# Substitutions in a minibinder against a group 1 truncated hemoglobin

The target, a group 1 truncated hemoglobin from Alphaproteobacteria, had this sequence: MVEKCLYACLGGSEAIQTVVVMLYDKILSDKKLKPFFSTVDLMRLKRSQVAFLSMAFGGPHHYTGEDLRKVHMRFVKSGMLKDEHFDAVANHLLTSLHELKIDQPLIDQVMDIVESTRNDVLCKDIG

The starting design was an 88-residue minibinder: SEERLMRVMDEILANWPLGPLILLLITILLKVFAPPGDSPNARRIRRLIREFPRATVEYFTADEPDPETAEEIKRLFREILRAMEESR

Folding the sequences together gives this model.
Amino acid sequence: MVEKCLYACLGGSEAIQTVVVMLYDKILSDKKLKPFFSTVDLMRLKRSQVAFLSMAFGGPHHYTGEDLRKVHMRFVKSGMLKDEHFDAVANHLLTSLHELKIDQPLIDQVMDIVESTRNDVLCKDIG
Amino acid sequence: SEERLMRVMDEILANWPLGPLILLLITILLKVFAPPGDSPNARRIRRLIREFPRATVEYFTADEPDPETAEEIKRLFREILRAMEESR
């Protein structure tokens, strides 16, 4: 009754805006994620060029596993992005959704999708 | 507020190590919270949501931060949110 999903109570747009702000504030306060706020690594961005051209000719699509690997690859290869960082960011999202009293089945749906991206974000070989 | 949200988006786009992961999570939220059904507005929202990942990949795989692509990402996000408000 009072637990109507954020979609019904706050409107989908306002809910998303609030979650984004909350999530980012939690990430900024997390000691595990602190090394990512260094401004020193801009020069290492050049190595990811090849992936973009192949996607531009592939047509419209959502994030694919290949897209997720391409955008995260240099940070995984350098050892910057690991399971602990994925866990931290995912948990901050989960906590933000709980604090806004989002309906649990909807939270479960979001977090299931998030978890399904782990292997591609971290560039893991699953088979 | 929209002004604070756009400032947060600027900060996410400036954080190249975590920006892609944060925008992935935003994309998942947009997809889960998109209005159901087949109204013209619902279809428009889904089209805009499909473009969001493409712009994000273009931005984070470029040689250097491209301000025009950053503005495109923010514009898409703003348009999606405004369209969701219209579907109430």

The site was largely helical and hydrophobic. The binder's helix 2 ran through it, meeting target residues such as I16, V89, L93, V110 and V114. Binder helix 1 lay against target Y24, helix 3 against target Y63 and V71, and helix 4 against target S13 and I16.

Every structure and binding outcome here was computed, not measured. Each mutant was built from, and compared with, the best design so far, called the working design.

## Mutant 1: L30F and V32M

L30F and V32M, placed in the starting design, shifted predicted binding unfavorably. Both larger helix 2 side chains kept their old partners: target I16 for F30, and target Q109 and V110 for M32. Binder F77 traded target I16 for V20. The extra bulk may have crowded an already filled surface, and neither substitution was kept.

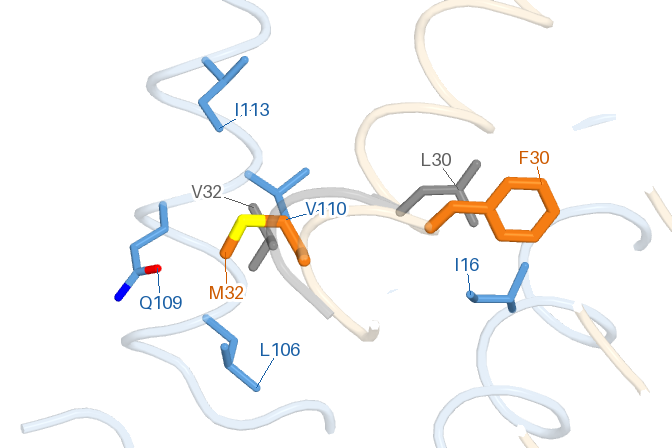
V32M and L30F near target I16, Q109 and V110, with old side chains in gray, new ones in orange and target residues in blue. These views use one predicted model apiece and draw its polar contacts as dashes; only those that persist from model to model count as bonds in the text.

## Mutant 2: E11W and R88Q

E11W with R88Q gave a predicted gain in affinity. On helix 1, E11 had met only target Y24, while the broad tryptophan ring also covered target L28 and F37, a plausible fit for this nonpolar patch. At the C-terminus, Q88 reached target G11, where arginine had found no steady partner. Binder I12 and I22 lost target Y24, and binder N15 lost target F37. This mutant became the working design.

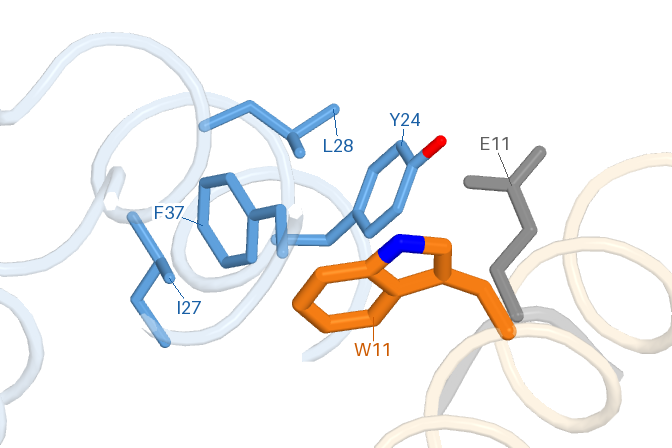
E11W beside target Y24, I27, L28 and F37.

## Mutant 3: V8I, P53E and T61A

The V8I, P53E and T61A mutant showed better predicted binding. The longer I8 on helix 1 added target V21 to its contact with Y24, although binder R4 lost that valine. On helix 3, E53 kept proline's partners, target H62 and Y63, while A61 left target K70 and only grazed V71. Improved helix 1 packing may have contributed, but no substitution was tested alone. All three were carried forward.

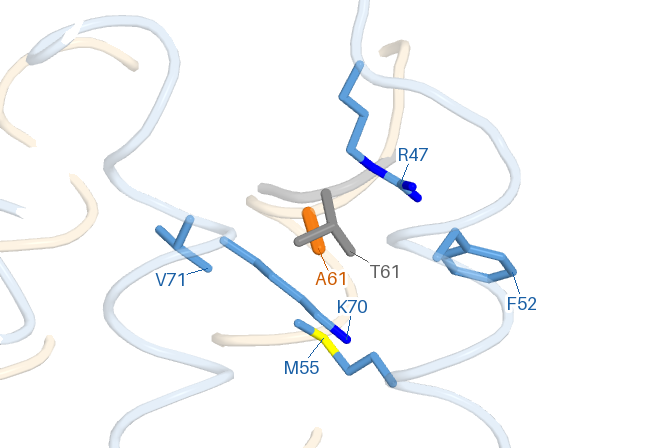
T61A near target M55, K70 and V71.

## Mutant 4: E53L, D63E and E85L

Adding E53L, D63E and E85L to the working design lowered predicted affinity. L53 lost its hold on target H62 and Y63, and binder L24 and T27 also came away from that tyrosine. In the loop after helix 3, E63 newly met target A51, and on helix 4, L85 settled against target S13. These gains apparently did not offset the loosening around target Y63, and the mutant was dropped.

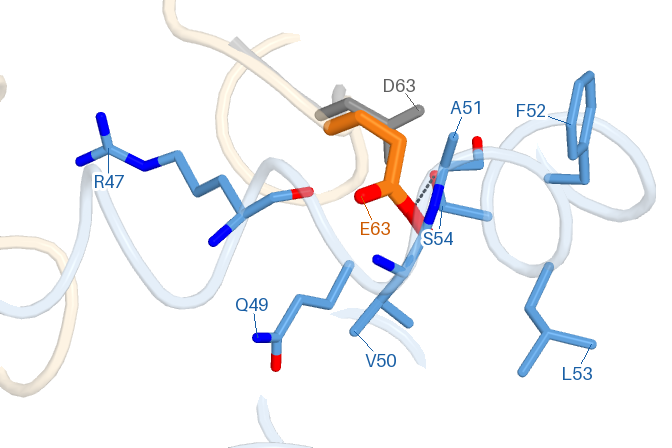
D63E near target R47, Q49, V50 and A51.

## Mutant 5: R4M, E53I and D63E

R4M, E53I and D63E brought a predicted loss of affinity. M4 exchanged a salt bridge to target D25 for nonpolar contact with target V21. I53 kept target H62 and Y63, and E63 reached target K46. Like mutant 4, this one combined D63E with a hydrophobic residue at position 53, so either feature could have been costly. It was set aside.

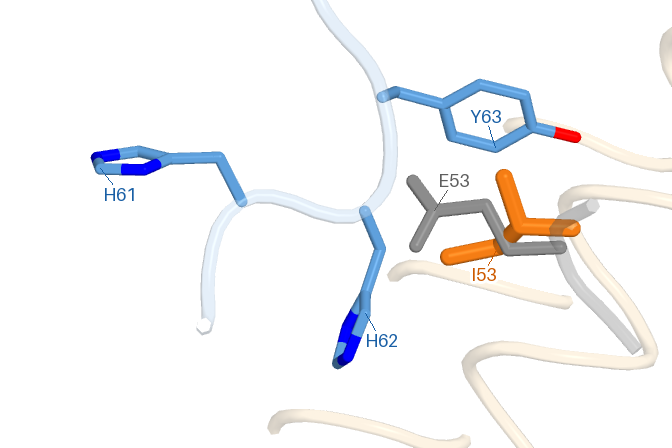
E53I beside target H61, H62 and Y63.

## Mutant 6: P17E, L25G and L29F

The P17E, L25G and L29F mutant showed far poorer predicted binding and was discarded. It could not be placed reliably on the target, so its new contacts were unknown. Previously, loop residue P17 had rested on target F36 and F75, L25 on target V89, L93 and V114, and L29 on target V19, L93 and V110. A charge beside aromatic rings, a cavity left by glycine or an oversized ring could each have disrupted this packing.

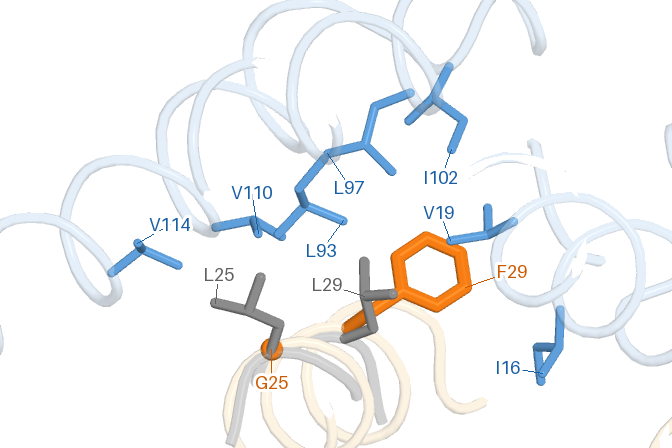
L29F and L25G among target V19, L93, V110 and V114.

## Mutant 7: L18R and L81F

L18R and L81F shifted predicted binding sharply for the worse, leaving no dependable model of the complex. L18, at the start of helix 2, had nestled against target L33 and F36, which offer nothing to balance a charge. L81 on helix 4 had contacted target S13, I16 and Q17, with a backbone hydrogen bond to the serine, and may have had no room for a ring. Both leucines stayed.

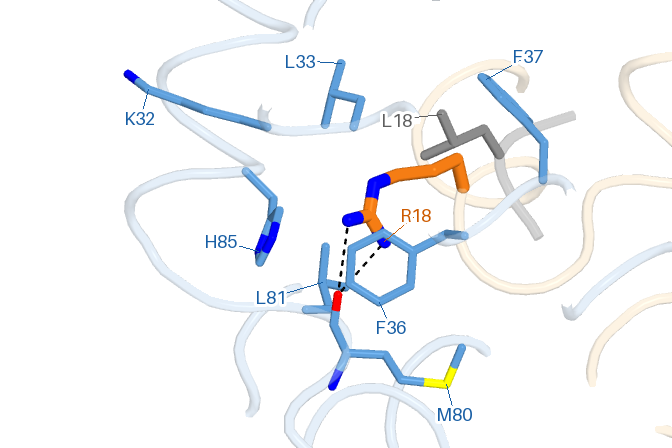
L18R near target L33, F36, F37 and M80.

## Mutant 8: R4Q and P65A

R4Q with P65A left predicted affinity about level. Q4 gave up the salt bridge to target D25 and touched target V21 instead, while loop position 65 had no steady partner as either residue. The salt bridge therefore looked dispensable, which made its loss a less likely explanation for mutant 5. The working design was unchanged.

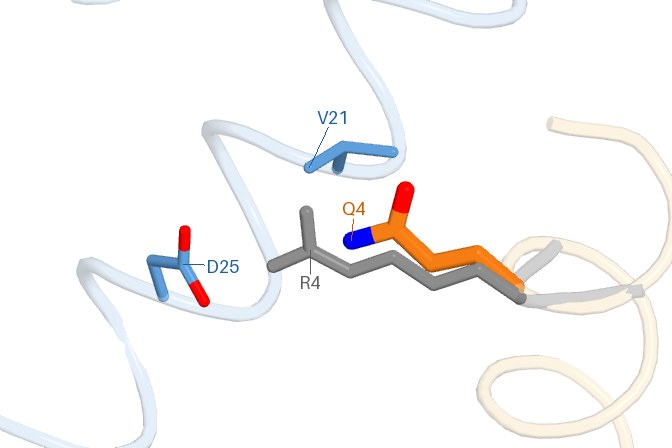
R4Q beside target V21 and D25.

## Mutant 9: L18R and A61Y

The L18R and A61Y mutant showed much weaker predicted binding, with no trustworthy bound arrangement, and was dropped. Arginine again replaced the leucine that had met target L33 and F36, while a bulky tyrosine replaced an alanine that just brushed target V71. Two collapses sharing L18R cast suspicion on the charge, although each included another substitution.

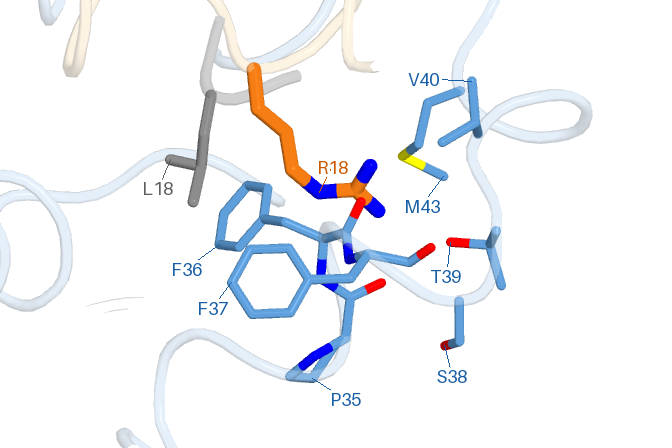
L18R near target F36, F37 and V40, with the mutant laid onto the earlier design's pose.

## Mutant 10: L24M, V32L and A61Q

In the working design, L24M, V32L and A61Q markedly weakened predicted binding. M24 kept target L68 and T117 but lost Y63, L32 traded target Q109 for I113, and Q61 reached target K70. Binder I28 and F33 lost target V110 and I102, respectively. The far end of helix 2 may have been disturbed, but these modest changes did not fully explain so large a drop. None was kept.

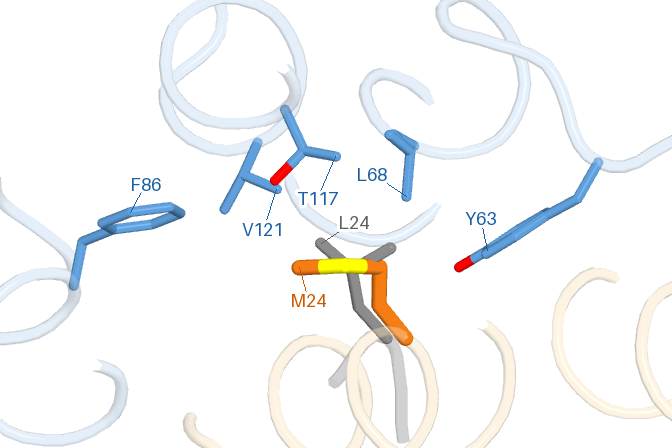
L24M among target Y63, L68 and T117.

## Mutant 11: W11R, A14Q and Q88R

W11R, A14Q and Q88R gave roughly equal predicted affinity and were not adopted. R11 held target Y24 but lost L28 and F37. Nearby, Q14 lost alanine's faint contact with target V40, and R88 only skimmed target L10 and G11. Both substitutions from mutant 2 had been replaced at little cost, so neither appeared essential in this background.

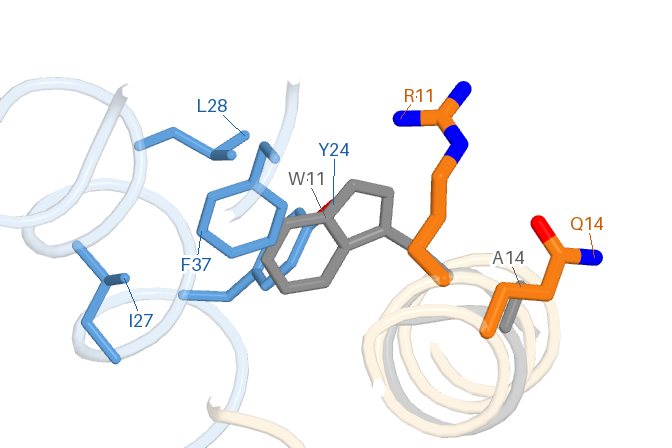
W11R and A14Q near target Y24, L28 and F37.

## Mutant 12: L24H and E85R

The L24H and E85R mutant showed stronger predicted binding. H24 gave up target Y63 but stayed against L68 and T117, adding a hydrogen bond to the threonine. Histidine can both fill space and pair with a hydroxyl, which probably suited this spot. R85 formed a salt bridge with target E14, which the old glutamate would have tended to repel. Binder W16 also gained target F75. Either substitution could have driven the gain, and both entered the working design.

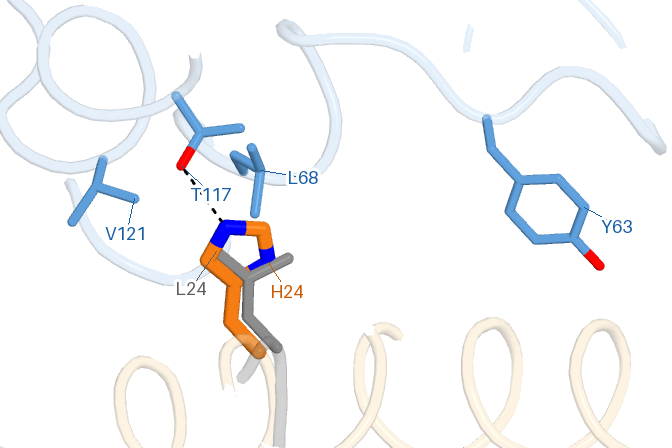
L24H among target Y63, L68, T117 and V121.

## Mutant 13: I28L and A62G

I28L and A62G moved predicted binding in the unfavorable direction. On helix 2, L28 kept target I113 and V114 but lost V110, and neighboring binder V32 lost target Q109. G62 preserved the backbone hydrogen bond to target R74. Isoleucine's branching may have fitted better, or glycine may have loosened the loop. The mutant was set aside.

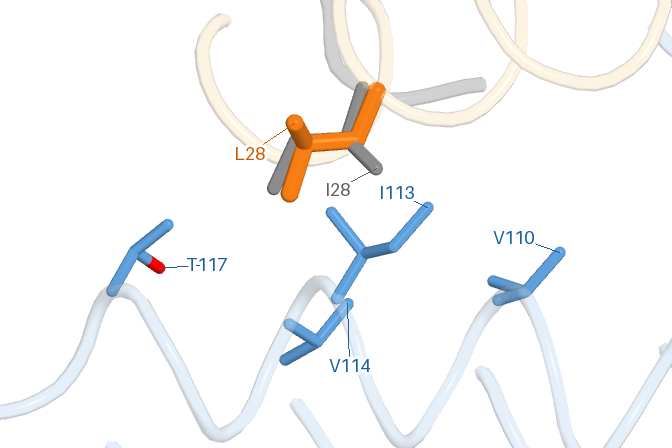
I28L against target V110, I113 and V114.

## Mutant 14: R50E and E53D

R50E with E53D produced near parity in predicted affinity. On helix 3, R50 had only brushed target Y63, whereas E50 met target H61. The shorter D53 still reached target Y63, and binder F60 lost target V71. This edge seemed tolerant of acidic side chains, but the working design stayed as it was.

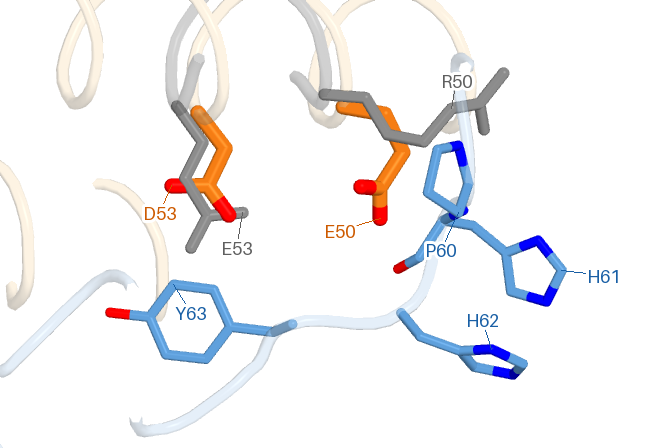
E53D and R50E beside target H61, H62 and Y63.

## Mutant 15: H24G and R85N

The H24G and R85N mutant showed much poorer predicted binding. G24 lost target L68 and T117, including the hydrogen bond, and N85 lost the salt bridge to target E14. The binder shifted, with its W16 and P17 leaving target F75. Glycine probably left a cavity and destabilized helix 2, though the lost charge may also have mattered. H24 and R85 were retained.

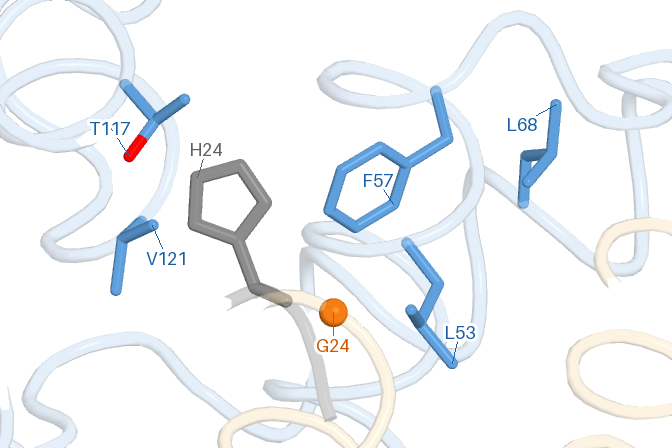
H24G near target L53, F57, L68 and T117.

## Mutant 16: W11I, L25M and V57W

W11I, L25M and V57W left predicted binding about where it was. I11 kept target Y24 and F37 but lost L28. The flexible M25 held all of leucine's partners and added target F86 and A90, while W57 on helix 3 added target Y63 to D67 and V71. Binder P17 and F60 lost target F75 and V71, respectively. Gains and losses may have cancelled, and the mutant was not adopted.

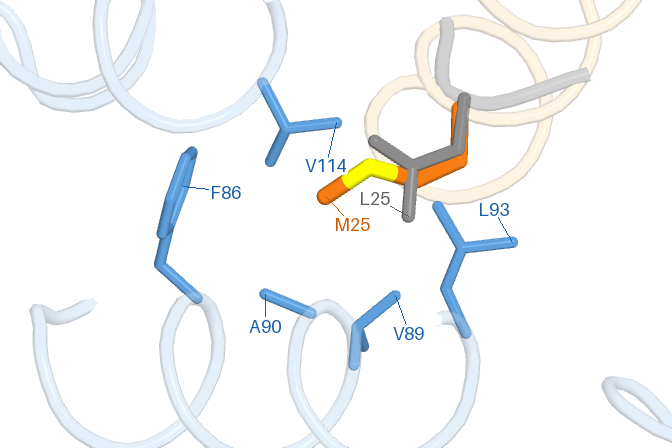
L25M among target F86, V89, A90, L93 and V114.

## Mutant 17: F33Y and D63W

F33Y and D63W led to a predicted affinity loss. At the end of helix 2, Y33 kept target G12, A15 and I16 but traded I102 for Y7 and L106. W63 reached target K46 and S48, while binder A62 lost its backbone hydrogen bond to target R74. The hydroxyl may have suited the nonpolar pocket poorly, or tryptophan may have displaced the loop. Neither was kept.

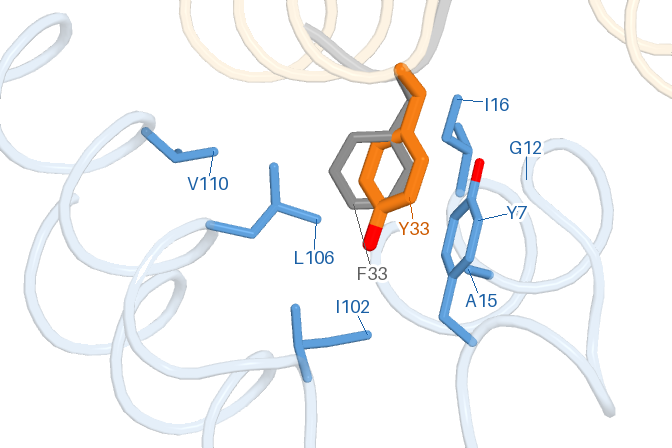
F33Y among target Y7, A15, I16, I102 and L106.

## Mutant 18: L29F and F33H

The L29F and F33H mutant showed far weaker predicted binding and was discarded. F29 kept target V19 but exchanged L93 and V110 for I16 and L97, suggesting that the ring could not sit where leucine had. The smaller, more polar H33 held target G12 and I16 but lost A15 and I102. L29F had also appeared in mutant 6, though never alone.

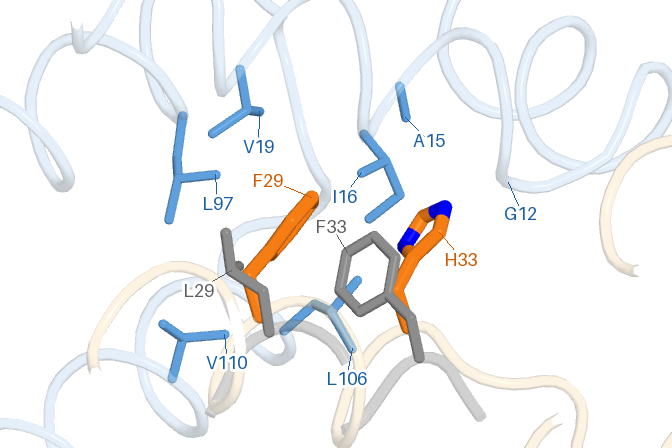
F33H and L29F near target G12, I16, V19, L97 and V110.

## The final design

Mutant 12 was the best overall, with far better predicted binding than the start and a confidently modelled interface. It carried V8I, E11W, L24H, P53E, T61A, E85R and R88Q.

Its sequence was: SEERLMRIMDWILANWPLGPLILHLITILLKVFAPPGDSPNARRIRRLIREFERATVEYFAADEPDPETAEEIKRLFREILRAMRESQ

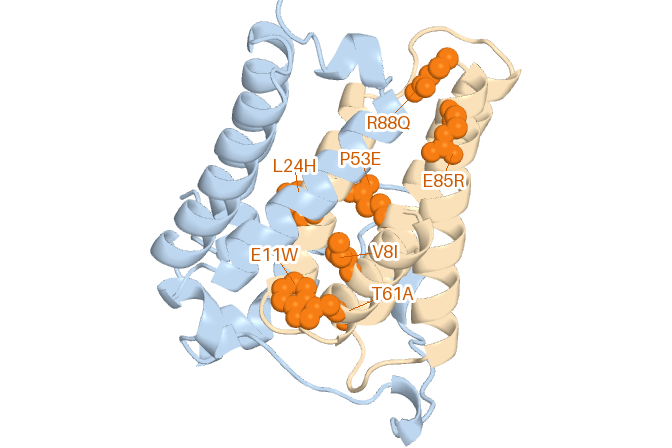
The final complex, with the target in pale blue, the binder in pale orange and side chains that differ from the start as orange spheres.

## What the predictions favored

The predictions favored a closely fitted, mostly hydrophobic helix 2. Binder L18 met target L33 and F36, while L21, never varied, lay against target F86, V89 and V121. Binder L25, I28, L29 and V32 covered the surface formed by target L93, V110 and V114, and F33 sat against target A15, I16 and I102. Methionine appeared acceptable at binder position 25.

Polar side chains were favored where they had partners: binder H24 at target T117, and binder R85 opposite target E14. At the margins, the favored binder had I8 against target V21 and Y24, an acidic residue at 53 and a small one at 61. Binder positions 4 and 11 were more permissive.

The predictions argued against arginine at binder position 18, glycine at 24 or 25, phenylalanine at 29, larger residues at 32, polar rings at 33 and bulkier residues at 63. Because substitutions always came in groups, each warning remained an inference. Overall, matching shape and polarity counted for more than simply adding contacts.